An arginine on one strand of the target, a PemK-like protein, offers a binder two kinds of grip: a positively charged tip and a backbone available for hydrogen bonding. Facing it is a nanobody of 122 residues.

The target sequence: MMKPSSWEIWDAKVAFEDDPHTLKRRPVLVISPKDIFILSLKITSHEPRKMYPGEYQIKKWREAGLNKPSTVRCSKRLNLIESDFIKKRGKLQVIDMIEVRNILHEIKSKKL

The starting nanobody: QVQLVESGGGLVQPGGSLRLSCAASGFTLSGYIMGWYRQAPGKQRELVARFRIGGSADYADSVKGRFTISGDNAKNTVYLQMNSLKPEDTAVYYCNANPYIVDDDSPPQNYWGQGTQVTVSS

The two are predicted to dock like this:
Amino acid sequence: MMKPSSWEIWDAKVAFEDDPHTLKRRPVLVISPKDIFILSLKITSHEPRKMYPGEYQIKKWREAGLNKPSTVRCSKRLNLIESDFIKKRGKLQVIDMIEVRNILHEIKSKKL
Amino acid sequence: QVQLVESGGGLVQPGGSLRLSCAASGFTLSGYIMGWYRQAPGKQRELVARFRIGGSADYADSVKGRFTISGDNAKNTVYLQMNSLKPEDTAVYYCNANPYIVDDDSPPQNYWGQGTQVTVSS
């Protein structure tokens, strides 16, 4: 299997936090493909919700390989392993990479 | 408090088998990615096997087909069945636990056991 790289969008098997026994095929955004884990962000088709900080609506979603308007949940981080990854959809475009990076930095700063 | 205790290491001849156990406390296995790593003298710690219970497993190429990771939710224990052991498998084996979802309310990411020695003598 190809190794997921930073800023790529993949379909992956994702368990939900309140039902870890149920796996669903969902798009994820790869952030840090470190040796131990592949840190990823969950992607959803809902518009950003104000009560959940760190949601960012992807501007170039079609160019990234998504088939509908999609939102990255920057505050919902997942530790994934290689066997969780199913199929590469594409890669986030630079304009969206910059925004996600800024949001991740802002989240980290608020905790400090 | 999270605690991981490995057991089952020892001395074995090439071609032999061992089963390592990792007893976990302070968390439920289903919320974690569990794994086995090993470190031989003078080498960096390397992945052996990891999985989410009920999910697929990743294996290092050097152990595929010989080692199997498994878990028992009722005993809160993870196992590594090691078959067809080679001298190159000699190392300290460490159990590792990381939460599947990483957020501010979760425990720290990298819980490690103290390790168990496996020695395969030719």

Numbering runs sequentially along each chain, with no antibody scheme. All structures and binding changes here are computed, and none is confirmed by measurement.

That arginine is Arg77. The binder's CDR3 loop runs alongside it and reaches the target's Ala15 and Asn79, while CDR1 and CDR2 meet Phe37 and the stretch from Ile81 to Asp84. Each trial mutates the reference, the best design so far, and is compared with it. Mutated residues belong to the binder, and their contact partners to the target.

Trial 1 changes arginine 50 to phenylalanine in CDR2, where the arginine hydrogen-bonds to the Ile36 backbone and rests against Ile81. What this produces is much weaker predicted binding, with no reliable binding position. A rigid ring may fit poorly where a flexible chain lay.

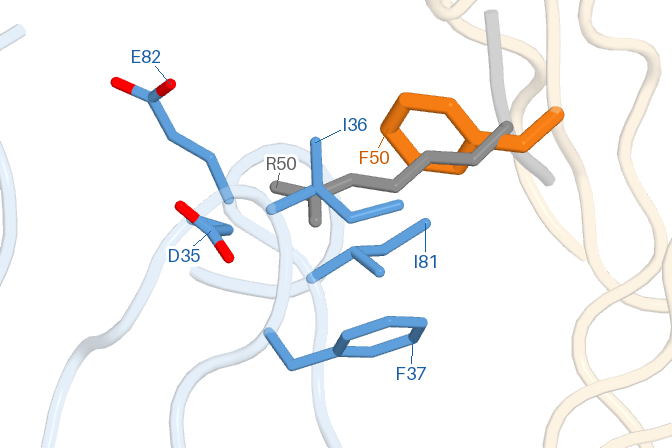
Arginine 50 to phenylalanine near Ile36, Phe37 and Ile81, with the old side chain gray, the new one orange and target residues blue. Throughout, dashed lines are the polar contacts of just the one model drawn; only those that persist from model to model count as bonds in the text.

Trial 2 takes isoleucine 33 to phenylalanine. This CDR1 residue sits against Phe37, Asn79 and Ile81. In this binder, the mutation sharply reduces predicted binding, and the complex becomes uncertain. Both side chains are hydrophobic, so shape is the likelier problem.

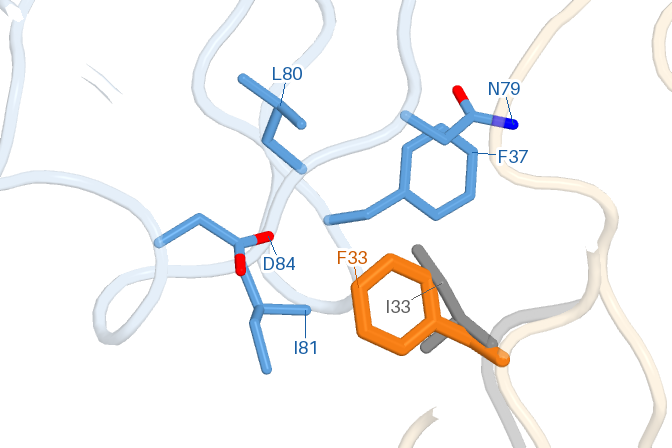
Isoleucine 33 to phenylalanine beside Phe37, Asn79 and Ile81.

Trial 3 pairs serine 30 to leucine in CDR1 with alanine 57 to valine in CDR2. The serine only grazes Pro20, and the alanine Ser83. Carrying both, the binder is improved in predicted binding and becomes the reference. Leu30 lies against Pro20 and His21, and the Val57 backbone hydrogen-bonds to Ser83. The binder's Ser56 also gains contact with Ser83 and hydrogen bonds to its backbone and to Asp84. Leucine plausibly covers ring surfaces that serine cannot reach, but neither mutation can take the credit alone.

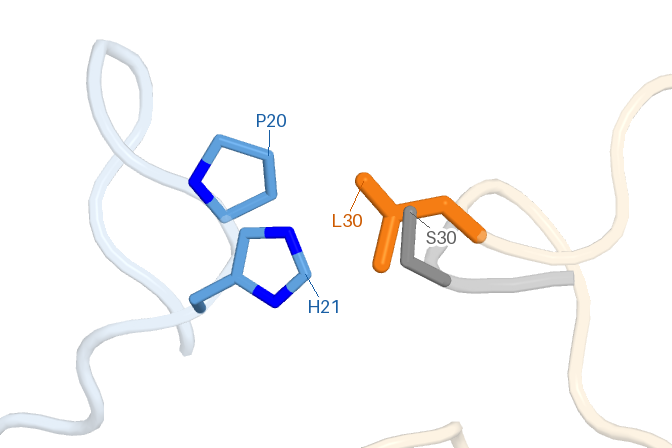
Serine 30 to leucine beside Pro20 and His21.

Trial 4 changes aspartate 58 to histidine. This CDR2 aspartate touches Ile81 and hydrogen-bonds to the backbones of Glu82 and Ser83 and to the Ser83 side chain, despite Glu82's nearby negative charge. With histidine, the binder is expected to bind far less tightly and finds no convincing placement. The carboxylate's hydrogen bonds probably outweigh the repulsion.

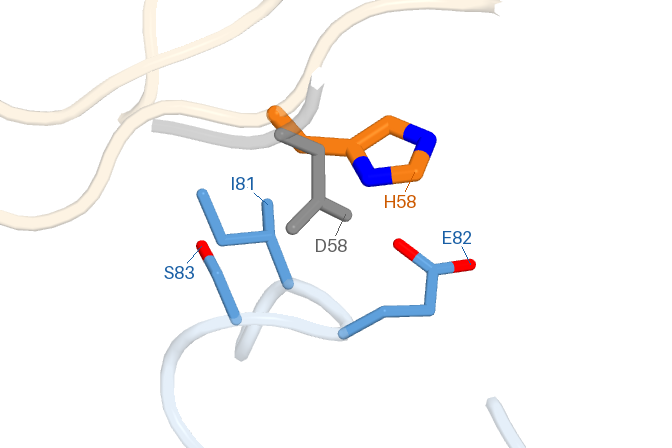
Aspartate 58 to histidine at Ile81, Glu82 and Ser83.

Trial 5 turns proline 99 to threonine in CDR3, where the proline's backbone hydrogen-bonds to Asn79. Predicted affinity falls far below the reference, and the docking is unresolved. Threonine could make the same backbone bond, so proline's contribution may be to hold the loop in shape.

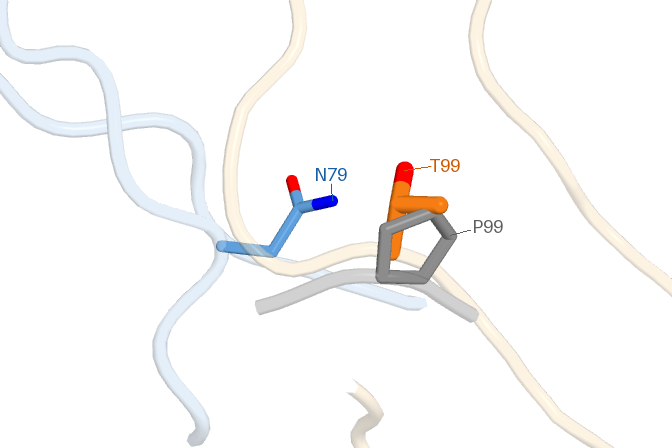
Proline 99 to threonine near Asn79, with the variant laid onto the earlier design's pose.

Trial 6 changes serine 56 to lysine. The serine nestles against Ser83 and Asp84, hydrogen-bonding to Lys13, Asp84 and the Ser83 backbone. The mutation severely compromises predicted affinity, leaving no dependable model of the complex. Although lysine could pair with Asp84, it may be too long here, and it brings a positive charge toward Lys13.

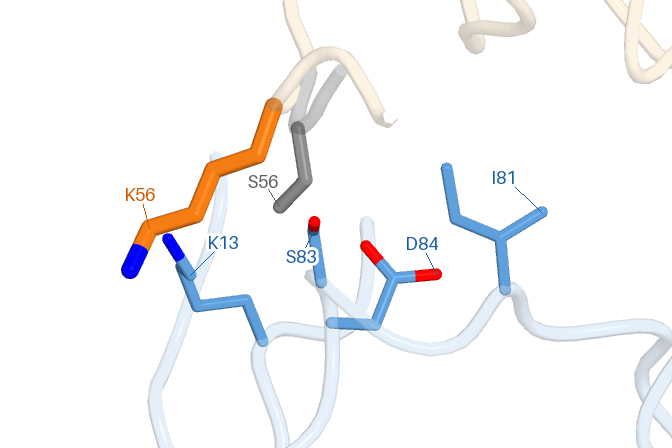
Serine 56 to lysine near Lys13, Ser83 and Asp84, with the variant laid onto the earlier design's pose.

Trial 7 combines isoleucine 33 to leucine with aspartate 58 to glutamate, at the Phe37, Asn79 and Ile81 patch and the Glu82–Ser83 backbone respectively. The pair produces much weaker predicted binding and no settled arrangement. Both swaps preserve chemistry while changing geometry, which suggests that at least one position needs a precise fit.

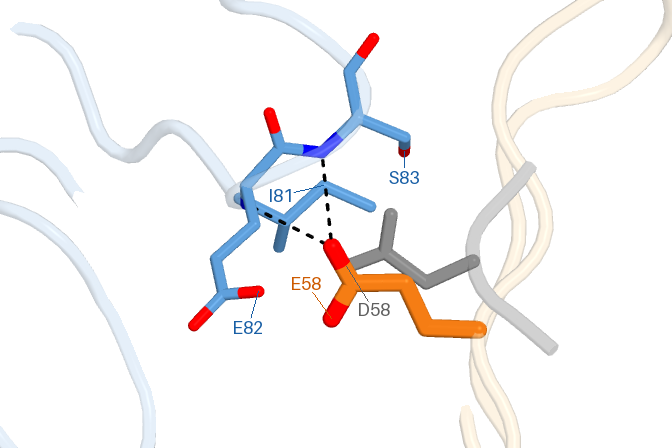
Aspartate 58 to glutamate at Ile81, Glu82 and Ser83.

Trial 8 changes tyrosine 100 to phenylalanine in CDR3. The tyrosine lies against Ala15, Leu78 and Leu80, hydrogen-bonds to the Ala15 backbone, and pairs its own backbone with that of Asn79. Removing the hydroxyl reduces predicted binding. Phe100 still touches Ala15 and pairs with Asn79, but loses the Ala15 hydrogen bond and both leucines, and CDR2 contacts rearrange. The hydroxyl seems to anchor the ring in place.

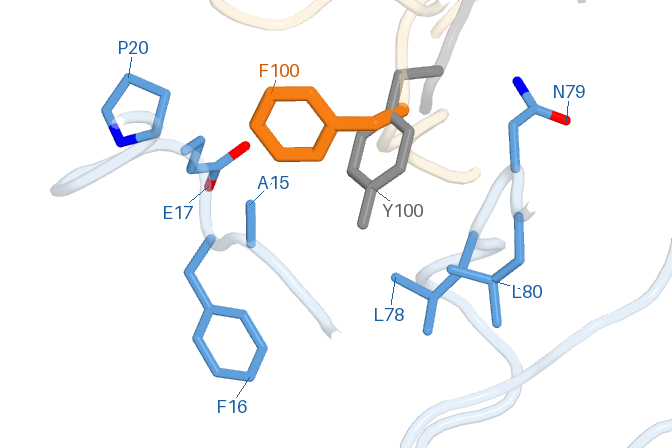
Tyrosine 100 to phenylalanine among Ala15, Leu78, Asn79 and Leu80.

Trial 9 takes arginine 50 to methionine, at the position touching Ile81 and the Ile36 backbone. Carrying methionine, the binder is impaired in predicted binding. Met50 settles against Ile36, Phe37 and Ile81 without the hydrogen bond. A flexible chain seems to fit better than the earlier ring, though added hydrophobic contact apparently cannot replace arginine's polar end.

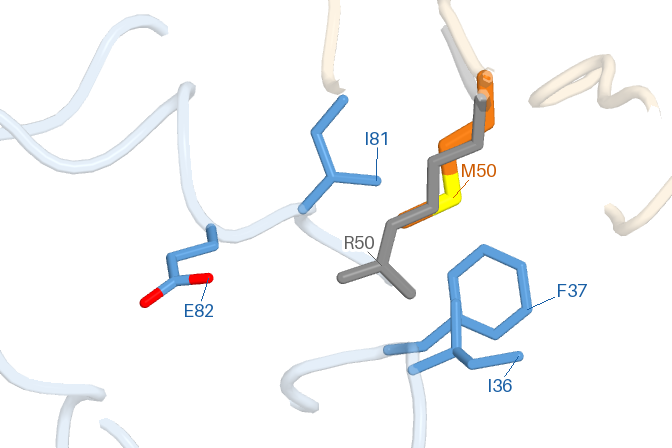
Arginine 50 to methionine beside Ile36, Phe37 and Ile81.

Trial 10 joins serine 56 to arginine with tyrosine 100 to histidine, replacing partners of Lys13 and Asp84 and of Ala15 and the leucines. The binder is expected to bind far less tightly, and its position is uncertain. Arginine may crowd the site as lysine seemed to, and histidine lacks tyrosine's reach, but their effects cannot be separated.

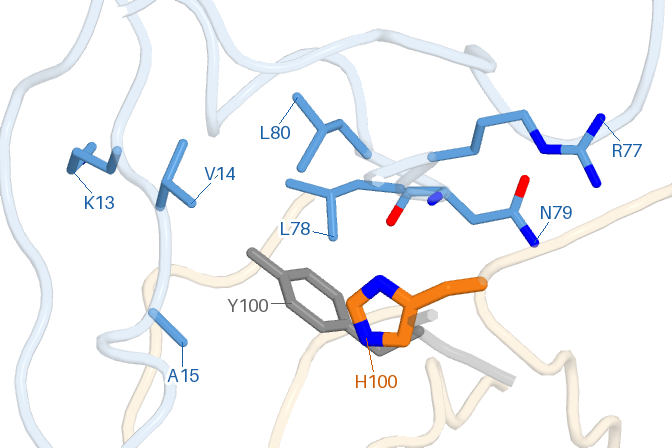
Tyrosine 100 to histidine near Ala15, Leu78 and Leu80, with the variant laid onto the earlier design's pose.

Trial 11 changes tyrosine 100 to proline, where the ring meets Ala15 and the backbone meets Asn79. Computed affinity drops steeply, and no trustworthy complex emerges. Proline has neither an aromatic ring nor a backbone NH, so it probably disrupts both kinds of contact.

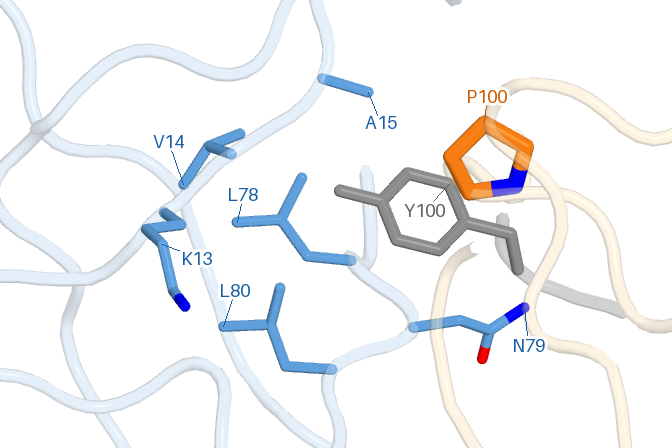
Tyrosine 100 to proline near Ala15, Leu78 and Asn79.

Trial 12 makes two mutations, valine 57 to leucine and valine 102 to serine. Val57 bonds to Ser83 through its backbone, while Val102 in CDR3 touches Leu39 and Arg77 and pairs with the Arg77 backbone. Together they badly compromise predicted affinity, with no clear docking. Serine gives up hydrophobic surface, and either change could loosen a backbone that branched valine helps keep extended.

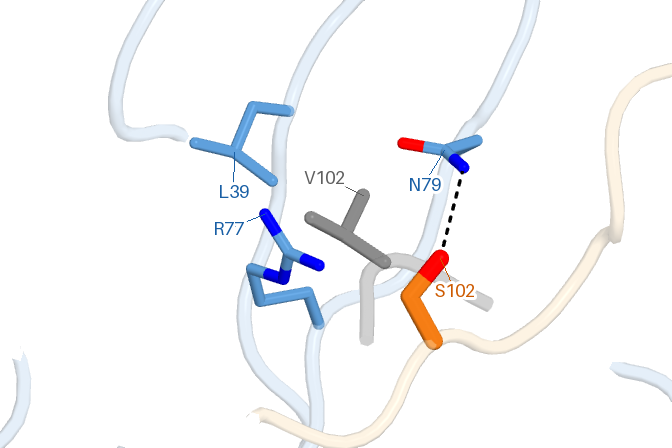
Valine 102 to serine beside Leu39 and Arg77.

Trial 13 couples serine 56 to proline with tyrosine 100 to glutamine, removing the hydroxyls that face Lys13 and Asp84 on one side and Ala15 on the other. The result is much weaker predicted binding, without a credible placement. Proline may distort CDR2, and glutamine offers no flat ring for the leucines. Either could be responsible.

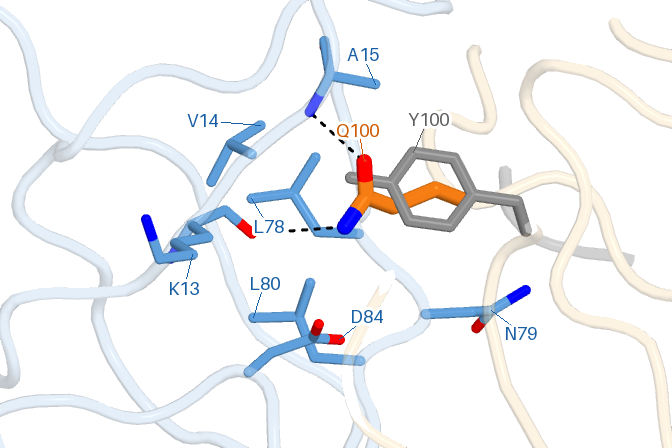
Tyrosine 100 to glutamine near Ala15, Leu78 and Leu80.

Trial 14 changes tyrosine 100 to arginine and asparagine 110 to aspartate. The tyrosine holds Ala15 and the leucines, while the CDR3 asparagine just brushes Ile36. In this binder, the pair reduces predicted binding. Arg100 keeps only the backbone pairing with Asn79, and Asp110 makes no lasting contact. Among other shifts, the binder's Asp103 gains a salt bridge to Lys76 while its Asp104 loses the one to Arg77. Losing the ring's packing is a plausible cause, though not an isolated one.

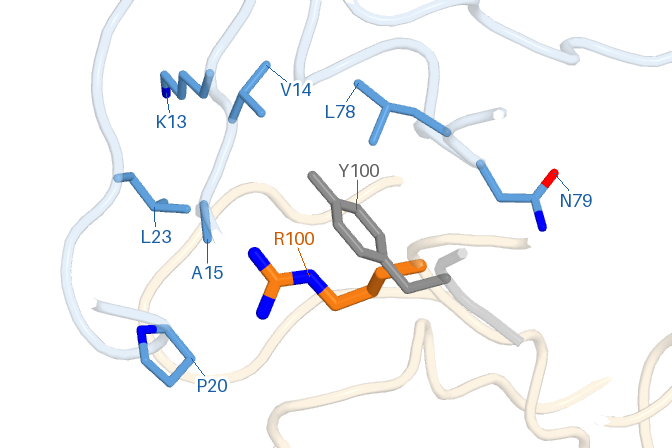
Tyrosine 100 to arginine near Ala15, Leu78 and Asn79.

Trial 15 changes isoleucine 101 to tyrosine. In the reference, this CDR3 isoleucine only skims Arg77 and Leu78. Carrying tyrosine, the binder is greatly improved in predicted binding and becomes the new reference. Tyr101 lies against Ala15, Phe16, Glu17 and Leu78 and hydrogen-bonds to the Ala15 backbone. A broad ring with a polar tip appears to fill underused space. The gain comes even though the binder's Arg50 loses its Ile36 hydrogen bond and its Ser56 lets go of Asp84, so those contacts look dispensable here.

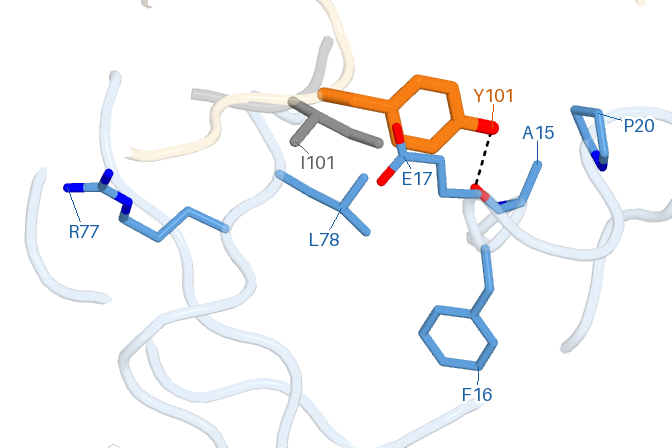
Isoleucine 101 to tyrosine among Ala15, Phe16, Glu17 and Leu78.

Trial 16 pairs phenylalanine 51 to tyrosine with aspartate 58 to serine in CDR2. The phenylalanine hardly reaches Ile81, while the aspartate bonds to Glu82 and Ser83. With both, the binder is expected to bind far less tightly. Tyr51 has no steady target contact, Ser58 merely grazes Ile81, and the binder's Ser56 slips from Ser83 toward Ile81 and Asp84. The lost aspartate hydrogen bonds are the likeliest explanation, although Tyr51 may contribute.

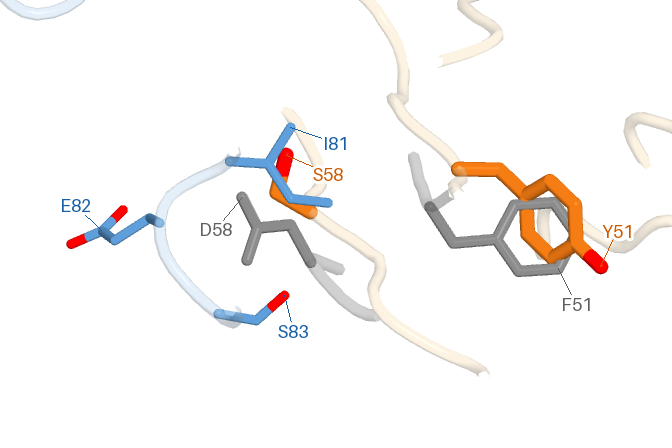
Aspartate 58 to serine and phenylalanine 51 to tyrosine near Ile81, Glu82 and Ser83.

Trial 17 combines aspartate 58 to serine with tyrosine 101 to valine, altering the contacts at Glu82 and Ser83 and along Ala15 to Glu17. Predicted affinity decreases sharply, and the complex is left undefined. Both replacements are smaller, so two separate grips probably weaken at once.

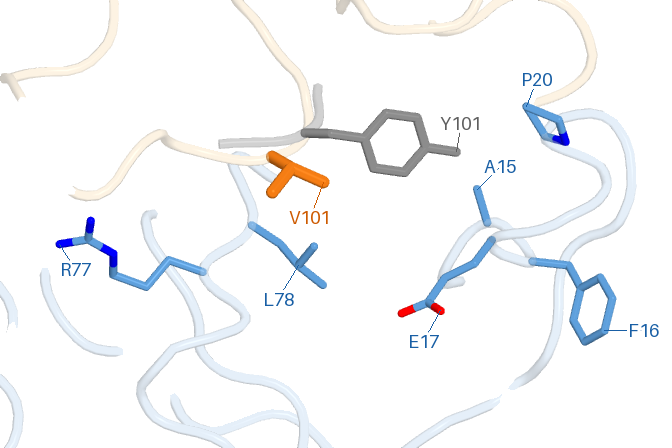
Tyrosine 101 to valine near Ala15, Phe16, Glu17 and Leu78.

Trial 18 changes tyrosine 100 to lysine and aspartate 105 to asparagine. The tyrosine sits among Ala15, Leu78 and Leu80, and the CDR3 aspartate lightly touches Lys111. These mutations heavily compromise predicted affinity. Asn105 stays marginal. Lys100 retains Ala15 contact and the Asn79 pairing, but leaves the leucines and hydrogen-bonds to the Pro20 backbone instead of Ala15's. A slender charged chain seems a poor substitute for the ring, though the contacts do not explain why this pair fares worse than the one containing Arg100.

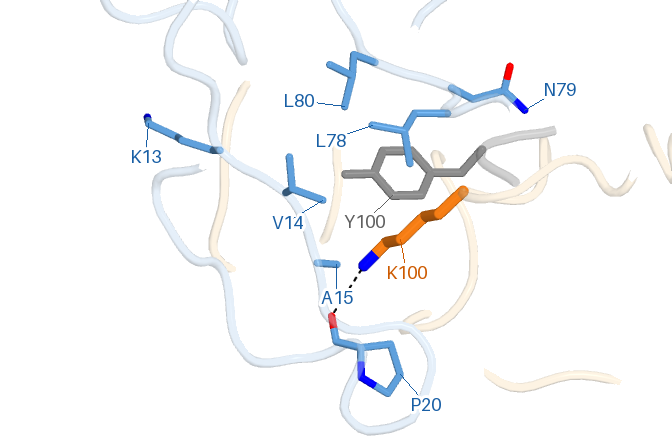
Tyrosine 100 to lysine near Ala15, Pro20 and Asn79.

The best design overall comes from trial 15 and carries serine 30 to leucine, alanine 57 to valine and isoleucine 101 to tyrosine. It is predicted to bind far better than the starting nanobody, with a confidently modelled interface.

Its sequence: QVQLVESGGGLVQPGGSLRLSCAASGFTLLGYIMGWYRQAPGKQRELVARFRIGGSVDYADSVKGRFTISGDNAKNTVYLQMNSLKPEDTAVYYCNANPYYVDDDSPPQNYWGQGTQVTVSS

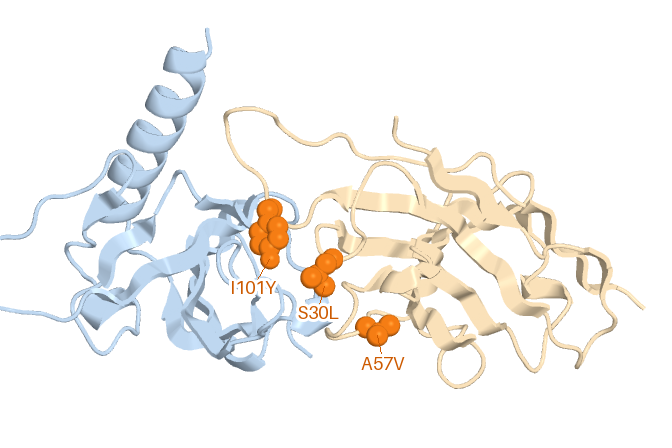
The final complex, with the target pale blue, the binder pale orange and the side chains that differ from the start as orange spheres.

For this target, the predictions favor tyrosines at binder positions 100 and 101, each packing against the Ala15 and Leu78 region and hydrogen-bonding to the Ala15 backbone. Around them, they favor a CDR3 that follows the target's backbone at Arg77 and Asn79, with proline at 99, valine at 102 and Asp104 meeting Arg77's charge, although only the proline is tested alone.

Along Ile81 to Ser83, the preferred binder residues are a small polar serine at 56 and a short hydrogen-bond acceptor, aspartate, at 58, even beside the target's Glu82. Isoleucine at 33 and arginine at 50 cover Ile81, while leucine at 30, against Pro20 and His21, and valine at 57 are favored as a pair. The predictions argue against phenylalanine at 33 or 50, long positive side chains at 56, and giving up either the ring or the hydroxyl at 100.